# Reading an antibody interface on E. coli CutA

The starting design is an antibody Fv, made of a heavy-chain (HC) and a light-chain (LC) variable domain. Its target is CutA, the divalent-cation tolerance protein of Escherichia coli, and the prediction finds no dependable way to seat one against the other. Every structure and binding outcome here comes from computation, with no experimental measurement behind it.

Target sequence: MLDEKSSNTASVVVLCTAPDEATAQDLAAKVLAEKLAACATLIPGATSLYYWEGKLEQEYEVQMILKTTVSHQQALLECLKSHHPYQTPELLVLPVTHGDTDYLSWLNASLR

Starting design: VH: EVTLKESGPALVKPTQTLTLTCTFSGFSLSSRSFGAGWIRQPPGKALEWLANIRYSGNKYYNPSLKNRLTISKDTSKNQVVLTMTNMDPVDTATYYCARLRVQYFDVWGQGTMVTVSS VL: DIQMTQSPSSLSASVGDRVTITCLASEDIHHDLAWYQQKPGKAPKLLIYAAAFLRSGVPSRFSGSGSGTDYTLTISSLQPEDFATYYCQQGYSGSLTFGGGTKVEIK

In silico complex, binder last:
């Protein structure tokens, strides 16, 4: 009674920030049309704080949350990077350790 | 309202260097979402892409003209500059600057006609 | 370098006609295609980006479709102000390429 590991279909969340809502929408539309992500959630109103060349910077951004699988994550990252206006955009992959079975099934089916 | 205006000479002699300036109004080139590009159109002919500069400063050139083109931007003056060396009569065209959204141009200047003749 | 072959080079049509313009890329461009409208003596205007997305303010009679190497601009009911030259442009590579243009004339 051993279930196969489903690592090839294991879900991940990708975090990516965009400089404004229009850019976030363009990136989301692109990766959804290419079936590299099943869902893109766009959260406006983010403030990013960081040091750059010794100065504290503050930038207003849109936080993107994209859902995909391990098998699609590399292609998703490459697509986001090549279409992003930043040279080095935020691109972080977070594993989904558990999720609702029906939701995860829908997610996987949306990427084929 | 965002507008772009091309400026430079209307007449250039063969072998001379063309310098064109694009000035943005109603929009700052320090904005993180946008770059700029240059496109030309010979009379009665198709559009031909020349060069892009992205927000990051990354530059891209038409491979067939690469050794003749230089693009730069000056965010303090809100300007983008194109330099094209060794002009020839076949380079006679209307030259457009345009605002770049990574892979496409969402706002165009009115264009400036450049004639190359002896 | 990605070549864009646009067809037809010209067409004649009447007000109210459905018009279809085709763009073929020499390799897969993954929906990285824009459509522009240019009227005589004027600068081009962006109509469609990412193959199918209408720019804000563009009439809904314009639509874009396609995938891979084959892309299409459709005007569902041609209006007097739509007589112009249309260009496609790929943005998939860093070396951007325009199609040769399609002139739409009044019949």

Residues are numbered sequentially along each chain, without an antibody numbering scheme.

## The first and second loops of each chain

Trial 1 makes two HC mutations, S to W at position 33 in CDR-H1 and R to V at position 54 in CDR-H2. Predicted binding stays just as poor. Neither version settles on the target, so there are no reliable contacts to compare, and the start remains the best design so far.

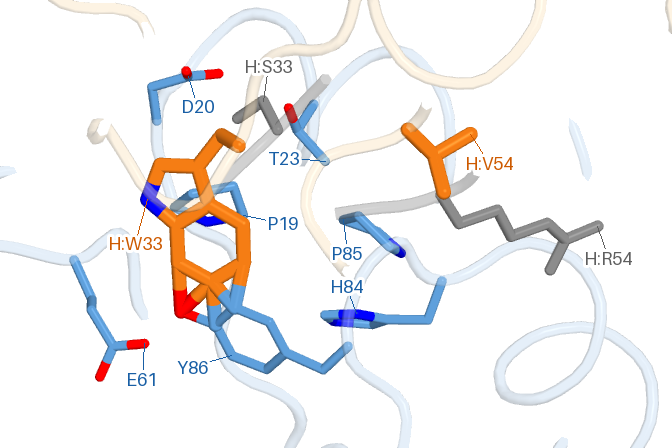
HC S to W at position 33 and R to V at position 54, with old side chains in gray, new ones in orange, and target residues including P19, D20 and P85 in blue. These views use one predicted model apiece and draw its polar contacts as dashes; the discussion ignores those that don't recur across predictions.

Trial 2 changes D to L at position 32 of the LC, in CDR-L1, and computed binding is no better. Trading a negative charge for a hydrophobic side chain leaves the placement unresolved.

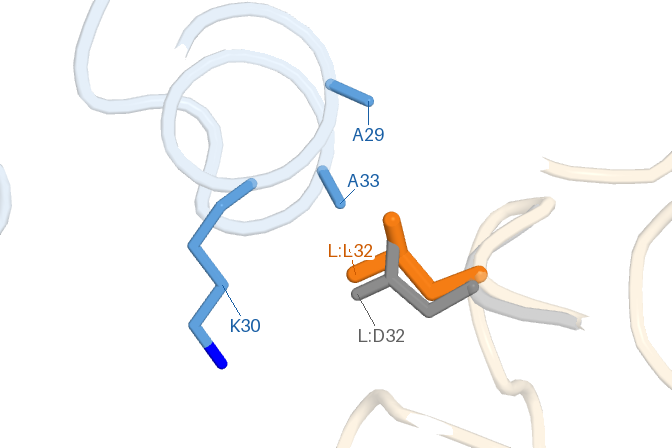
LC D to L at position 32 near target A29, K30 and A33, with the old binder overlaid on the new pose.

Trial 3 combines HC G to Q at position 35 with LC A to L at position 52. The pair is predicted to strengthen binding. The Fv now has a defined position: LC L52, in CDR-L2, rests against A33 on a target helix, while HC Q35 grazes P85 in a target loop. Both side chains are larger and may help by reaching the surface, but their effects cannot be separated. Both are carried forward.

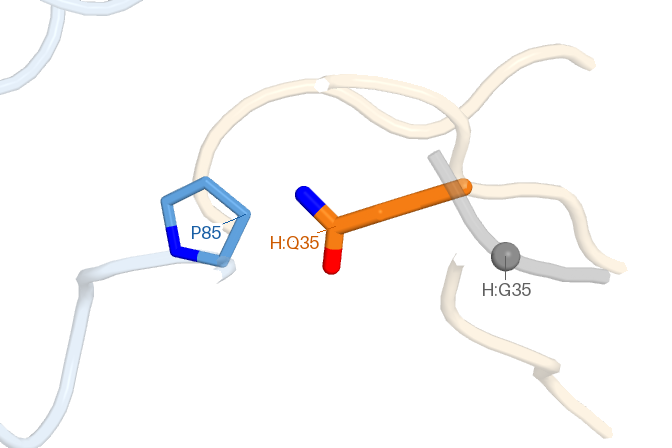
HC G to Q at position 35, beside target P85.

## The light chain along the target helix

In trial 4, LC F to M at position 53 makes predicted binding weaker. The phenylalanine ring lies against target A29, and with methionine the Fv's placement becomes uncertain again. A flat, rigid ring may cover this small hydrophobic spot better than a flexible chain does.

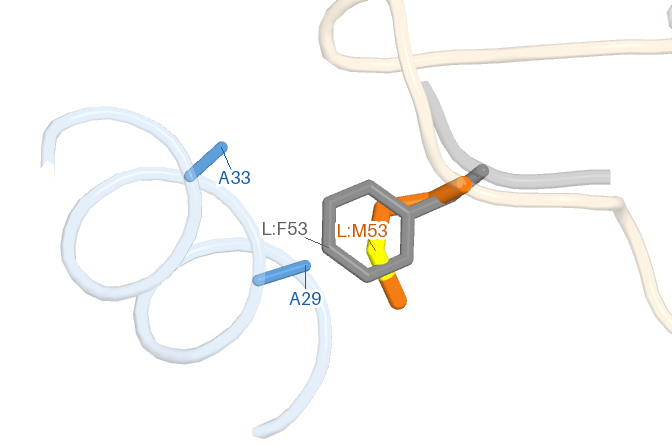
LC F to M at position 53, with target A29 and A33.

Trial 5 tries LC H to R at position 30, and computed binding goes down. Both residues hydrogen-bond through their backbone to target K30. Histidine also hydrogen-bonds to target E34, whereas arginine only leans against it, despite their opposite charges. Elsewhere, HC S56 gains contact with target Q87 and HC R101 with target T23, apparently without making up the loss.

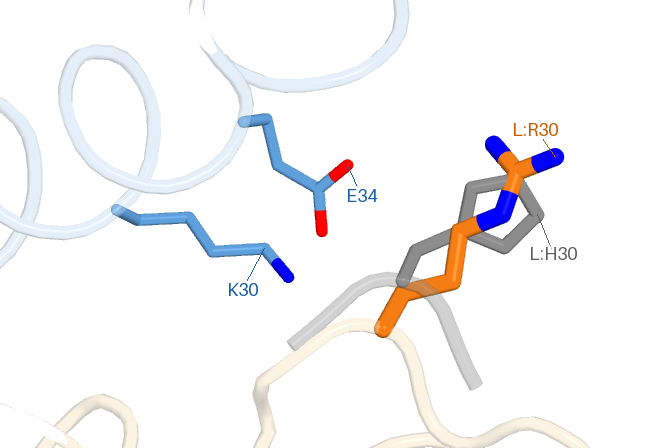
LC H to R at position 30, with target K30 and E34.

Trial 6 puts two aromatic residues into the LC, H to W at position 30 and D to F at position 32. Predicted binding is far weaker, and the complex loses its defined arrangement. LC D32 normally fits against target K30 and H83, forming a salt bridge to the lysine and a hydrogen bond to the histidine. Phenylalanine's side chain can make neither bond, although replacing LC H30 may also contribute.

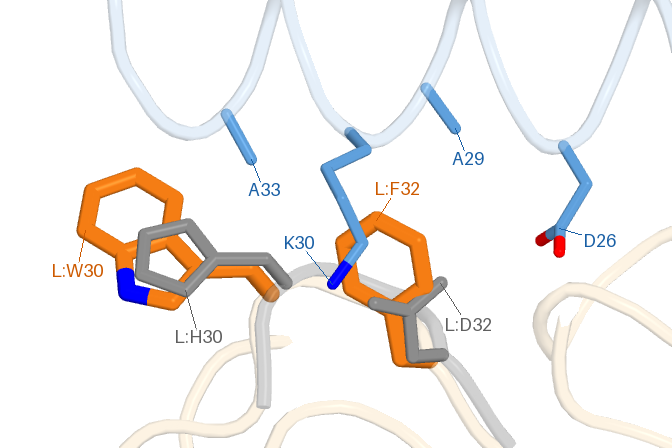
LC H to W at position 30 and D to F at position 32 near target D26, A29, K30 and A33, with the old binder overlaid on the new pose.

## CDR-H3 and its neighbors

Trial 7 changes HC V to S at position 102, in CDR-H3. Computed binding drops sharply. Valine nestles among target D26, L27 and H83, and the serine version cannot be placed reliably. A small polar side chain probably leaves that space poorly filled.

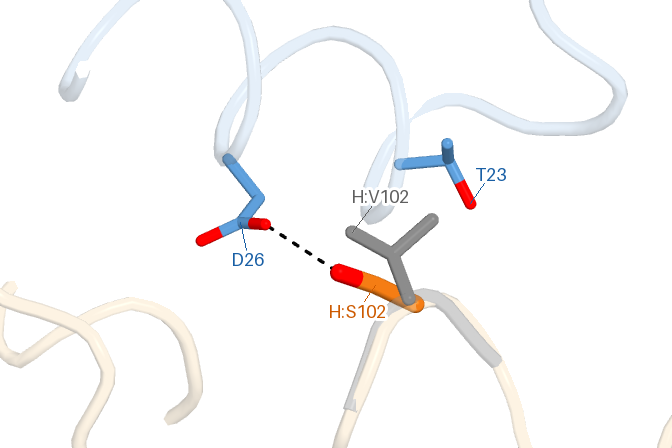
HC V to S at position 102 near target T23 and D26, with the old binder overlaid on the new pose.

Trial 8 pairs HC R to Q at position 101 with LC H to L at position 31, and is predicted to weaken binding greatly. HC R101 forms a salt bridge with target D26, lies against target A22 and hydrogen-bonds to its backbone. LC H31 touches target A33 and E34 and hydrogen-bonds to the latter. With both replaced, no clear binding mode remains. Each mutation removes a partner for a target acid, so either could be responsible.

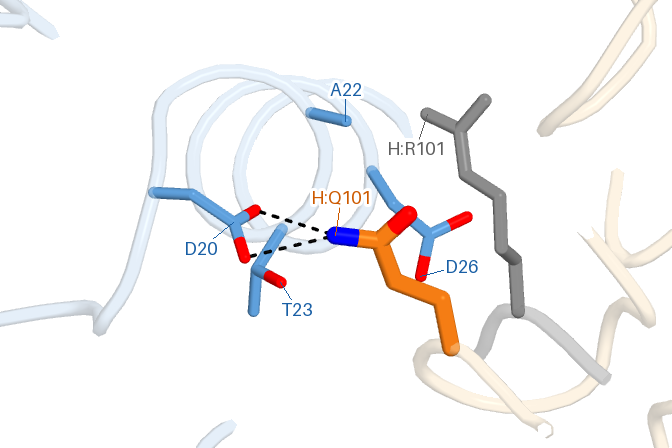
HC R to Q at position 101, with target D20, A22, T23 and D26.

In trial 9, HC N to D at position 58 makes computed binding go up. The asparagine in CDR-H2 has no lasting contact with the target, and the similarly sized but negatively charged aspartate only brushes target Q87. So slight a contact does not explain the gain. The mutation joins the best design so far.

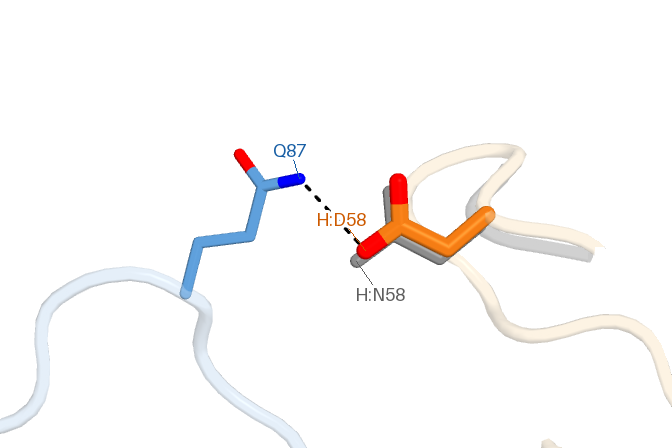
HC N to D at position 58, beside target Q87.

Trial 10 changes HC Y to H at position 104, and predicted binding is much stronger. Tyrosine presses against target D26 and hydrogen-bonds to it, while histidine hardly reaches it. A smaller ring might ease crowding where HC R101 and V102 also meet that aspartate, but the contacts alone do not account for the result. HC H104 is carried forward.

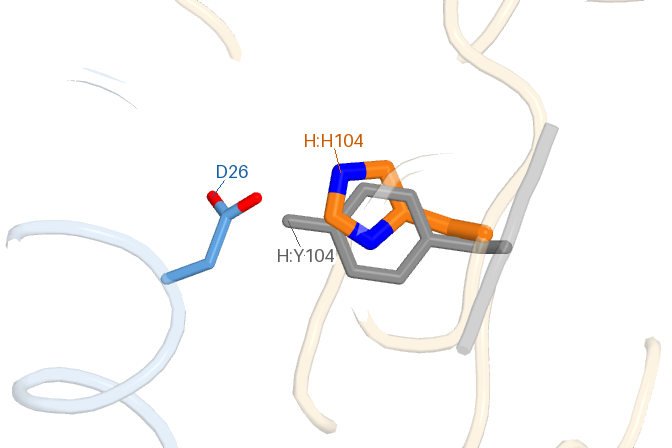
HC Y to H at position 104, beside target D26.

## From target P19 to E34

Trial 11 combines HC S to V at position 33 with LC D to W at position 32. Computed binding falls steeply, and the Fv no longer has a dependable position. HC S33 sits against target P19 and hydrogen-bonds to target D20. Valine lacks its hydroxyl, and tryptophan lacks the charge that LC D32 offers target K30, so both losses may matter.

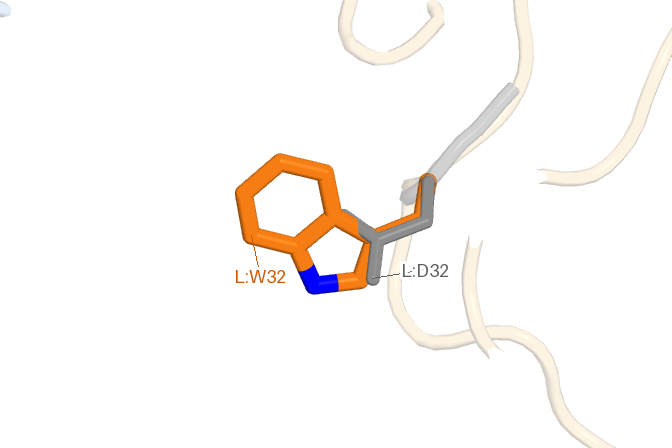
LC D to W at position 32, with the old binder overlaid on the new pose and no target residue near enough to draw.

Trial 12 makes HC V to L at position 102 and LC H to I at position 31. Predicted binding is much weaker. Leucine keeps valine's target neighbors, D26, L27 and H83. Isoleucine touches target K30, A33 and E34 but gives up the hydrogen bond to E34. HC R101 also loses its hold on target A22 and its close fit against target D26, while HC R54 and Q103 gain hydrogen bonds to the target backbone. The cost cannot be assigned to either mutation alone.

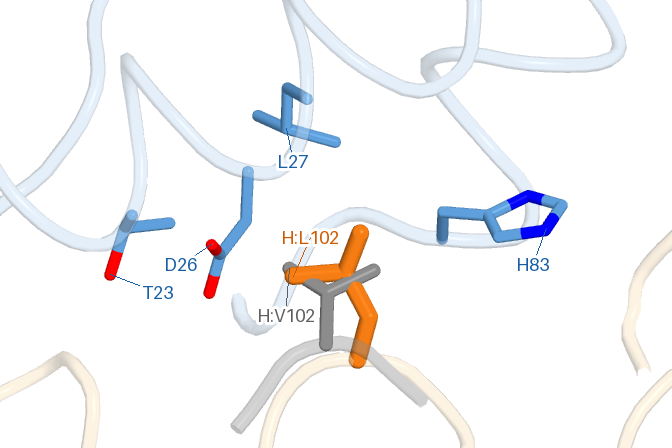
HC V to L at position 102, with target T23, D26, L27 and H83.

Trial 13, HC S to I at position 33, is predicted to weaken binding severely. Isoleucine keeps contact with target P19 and adds target P85, but the hydrogen bond to target D20 disappears. HC R101 forms a salt bridge with D20 and loses its contacts with target A22 and its fit against D26. This suggests that a small hydrogen-bonding residue suits the spot better than extra hydrophobic bulk.

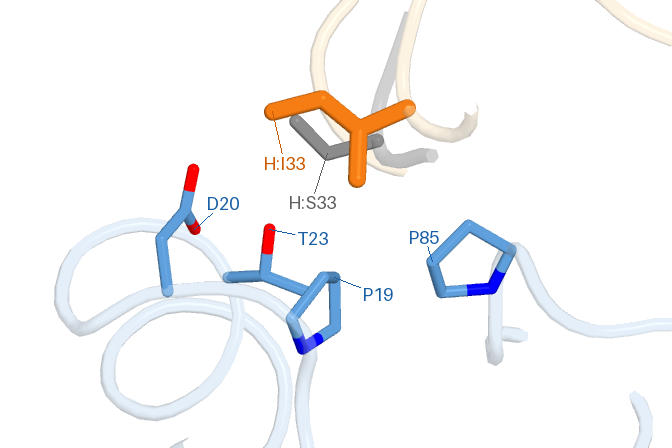
HC S to I at position 33, with target P19, D20, T23 and P85.

Trial 14 changes two LC neighbors, H to V at position 31 and D to W at position 32. Computed binding goes down. Valine touches target K30 and A33 but no longer E34. Tryptophan still lies against target K30 and H83 and picks up a hydrogen bond to E34, but loses aspartate's salt bridge and its bond to H83. The Fv shifts, and HC R32 loses its links to target E59 and Y86, so the cost may extend beyond the mutated loop.

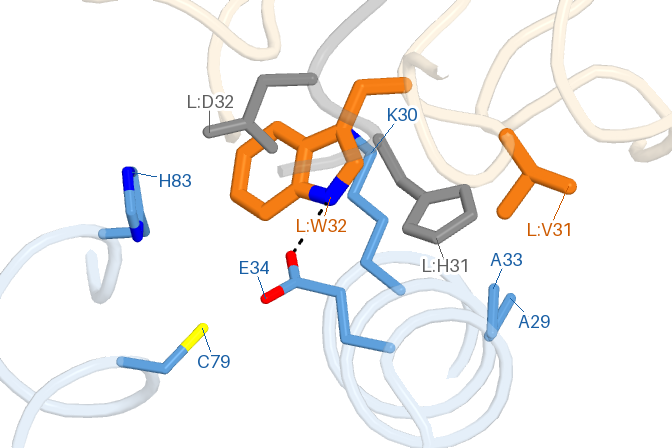
LC H to V at position 31 and D to W at position 32, with target residues including K30, A33, E34 and H83.

With HC V to N at position 102 and LC H to M at position 31, trial 15 leaves predicted binding far weaker. The Fv cannot be placed with confidence. Asparagine brings a polar amide to the position facing target L27, and methionine cannot replace histidine's hydrogen bond to target E34. Either change could unsettle the interface.

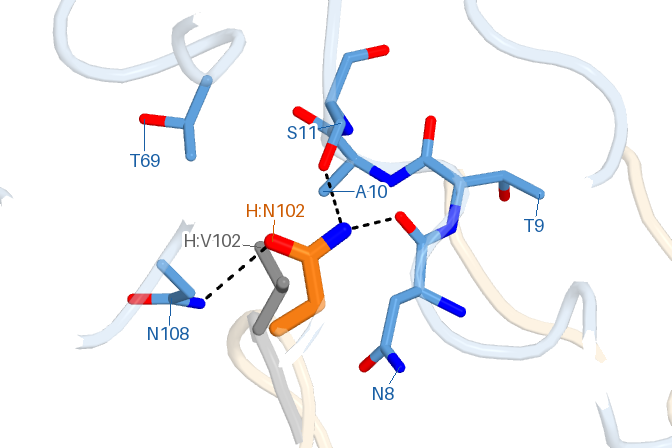
HC V to N at position 102 near target residues including N8, T9 and A10, with the old binder overlaid on the new pose.

## Around target E59, H83 and E34

Trial 16 changes HC R to Y at position 32, and computed binding is about the same. Arginine forms salt bridges with E59 and E61 on a target strand, and hydrogen-bonds to target Y86 and the backbone of target Y60. Tyrosine still lies against E59 and Y86 and hydrogen-bonds to E59, which suggests that the positive charge is dispensable. The best design so far keeps arginine.

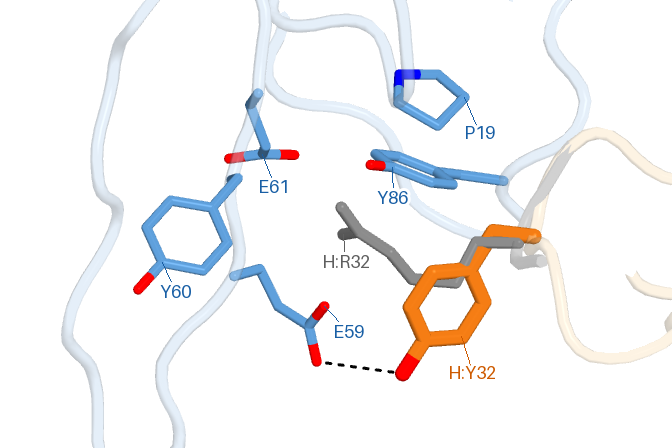
HC R to Y at position 32, with target P19, E59, Y60, E61 and Y86.

In trial 17, HC Q to G at position 103 leaves predicted binding essentially unchanged. Glutamine only skims target H83, so removing its side chain probably costs little. Glycine makes no steady contact, though the backbone of HC V102 gains a hydrogen bond to target D26. Glutamine stays.

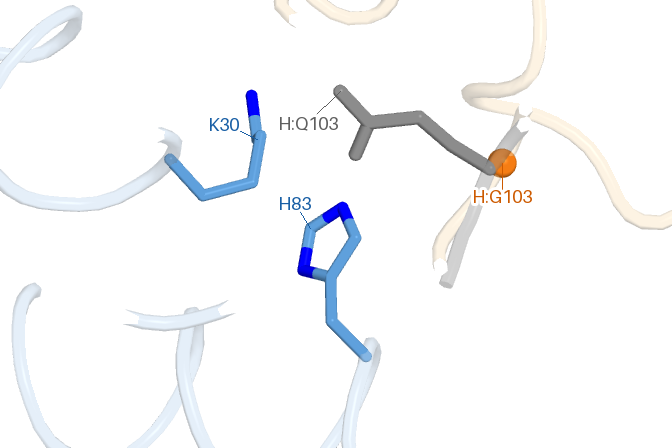
HC Q to G at position 103, with target K30 and H83.

Trial 18 makes LC H to N at position 31, and computed binding goes down sharply. Histidine fits against target A33 and E34 and hydrogen-bonds to the glutamate. Asparagine manages only a bond from its own backbone to E34. Polarity alone seems insufficient, and the ring's shape and reach probably matter too.

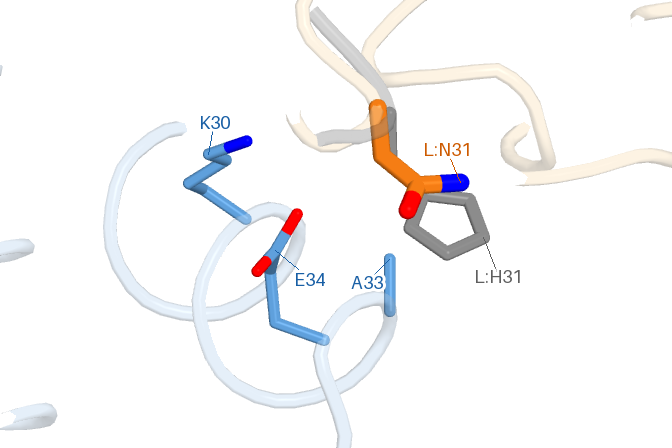
LC H to N at position 31, with target K30, A33 and E34.

## The whole interface

The best design overall is the one from trial 10. It carries HC G to Q at position 35, N to D at position 58 and Y to H at position 104, plus LC A to L at position 52. Its predicted binding is far stronger than the start's, and confidence in the modelled interface is moderate.

Final design: VH: EVTLKESGPALVKPTQTLTLTCTFSGFSLSSRSFQAGWIRQPPGKALEWLANIRYSGDKYYNPSLKNRLTISKDTSKNQVVLTMTNMDPVDTATYYCARLRVQHFDVWGQGTMVTVSS VL: DIQMTQSPSSLSASVGDRVTITCLASEDIHHDLAWYQQKPGKAPKLLIYAALFLRSGVPSRFSGSGSGTDYTLTISSLQPEDFATYYCQQGYSGSLTFGGGTKVEIK

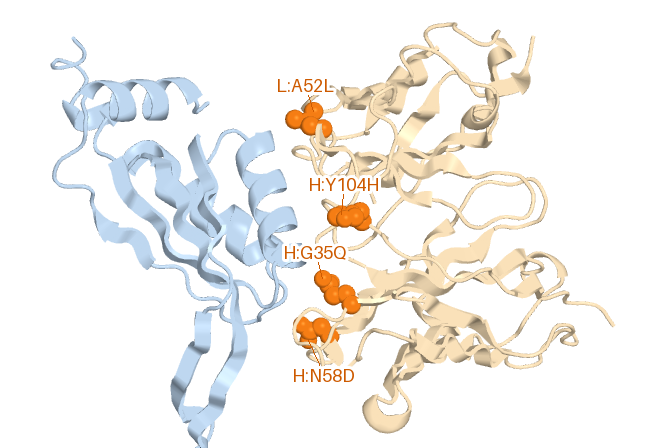
The final complex, with the target in pale blue, the binder in pale orange and the side chains that differ from the start as orange spheres.

The predictions favor a binder that follows the CutA helix from A22 to E34 and gives its charged residues well-fitted partners. In the LC, that means H30 and H31 hydrogen-bonding to target E34, and an acidic D32 meeting target K30 and H83. Alongside them, LC Y49, A50, L52 and F53 cover target A29 and A33, with a ring preferred over methionine at position 53.

In the HC, they favor a compact hydrophobic V102 among target D26, L27 and H83, and a small hydroxyl-bearing S33 beside target D20. The positive HC R101 pairs with target D26, though it is never varied alone. Histidine is preferred to tyrosine at HC position 104, and aspartate to asparagine at 58, despite little direct contact. HC position 32 tolerates tyrosine, and 103 tolerates glycine.

The changes to avoid, by these predictions, are a polar side chain at HC position 102, hydrophobic bulk at HC position 33, and replacements at LC positions 30 to 32 that give up their side-chain bonds to the target.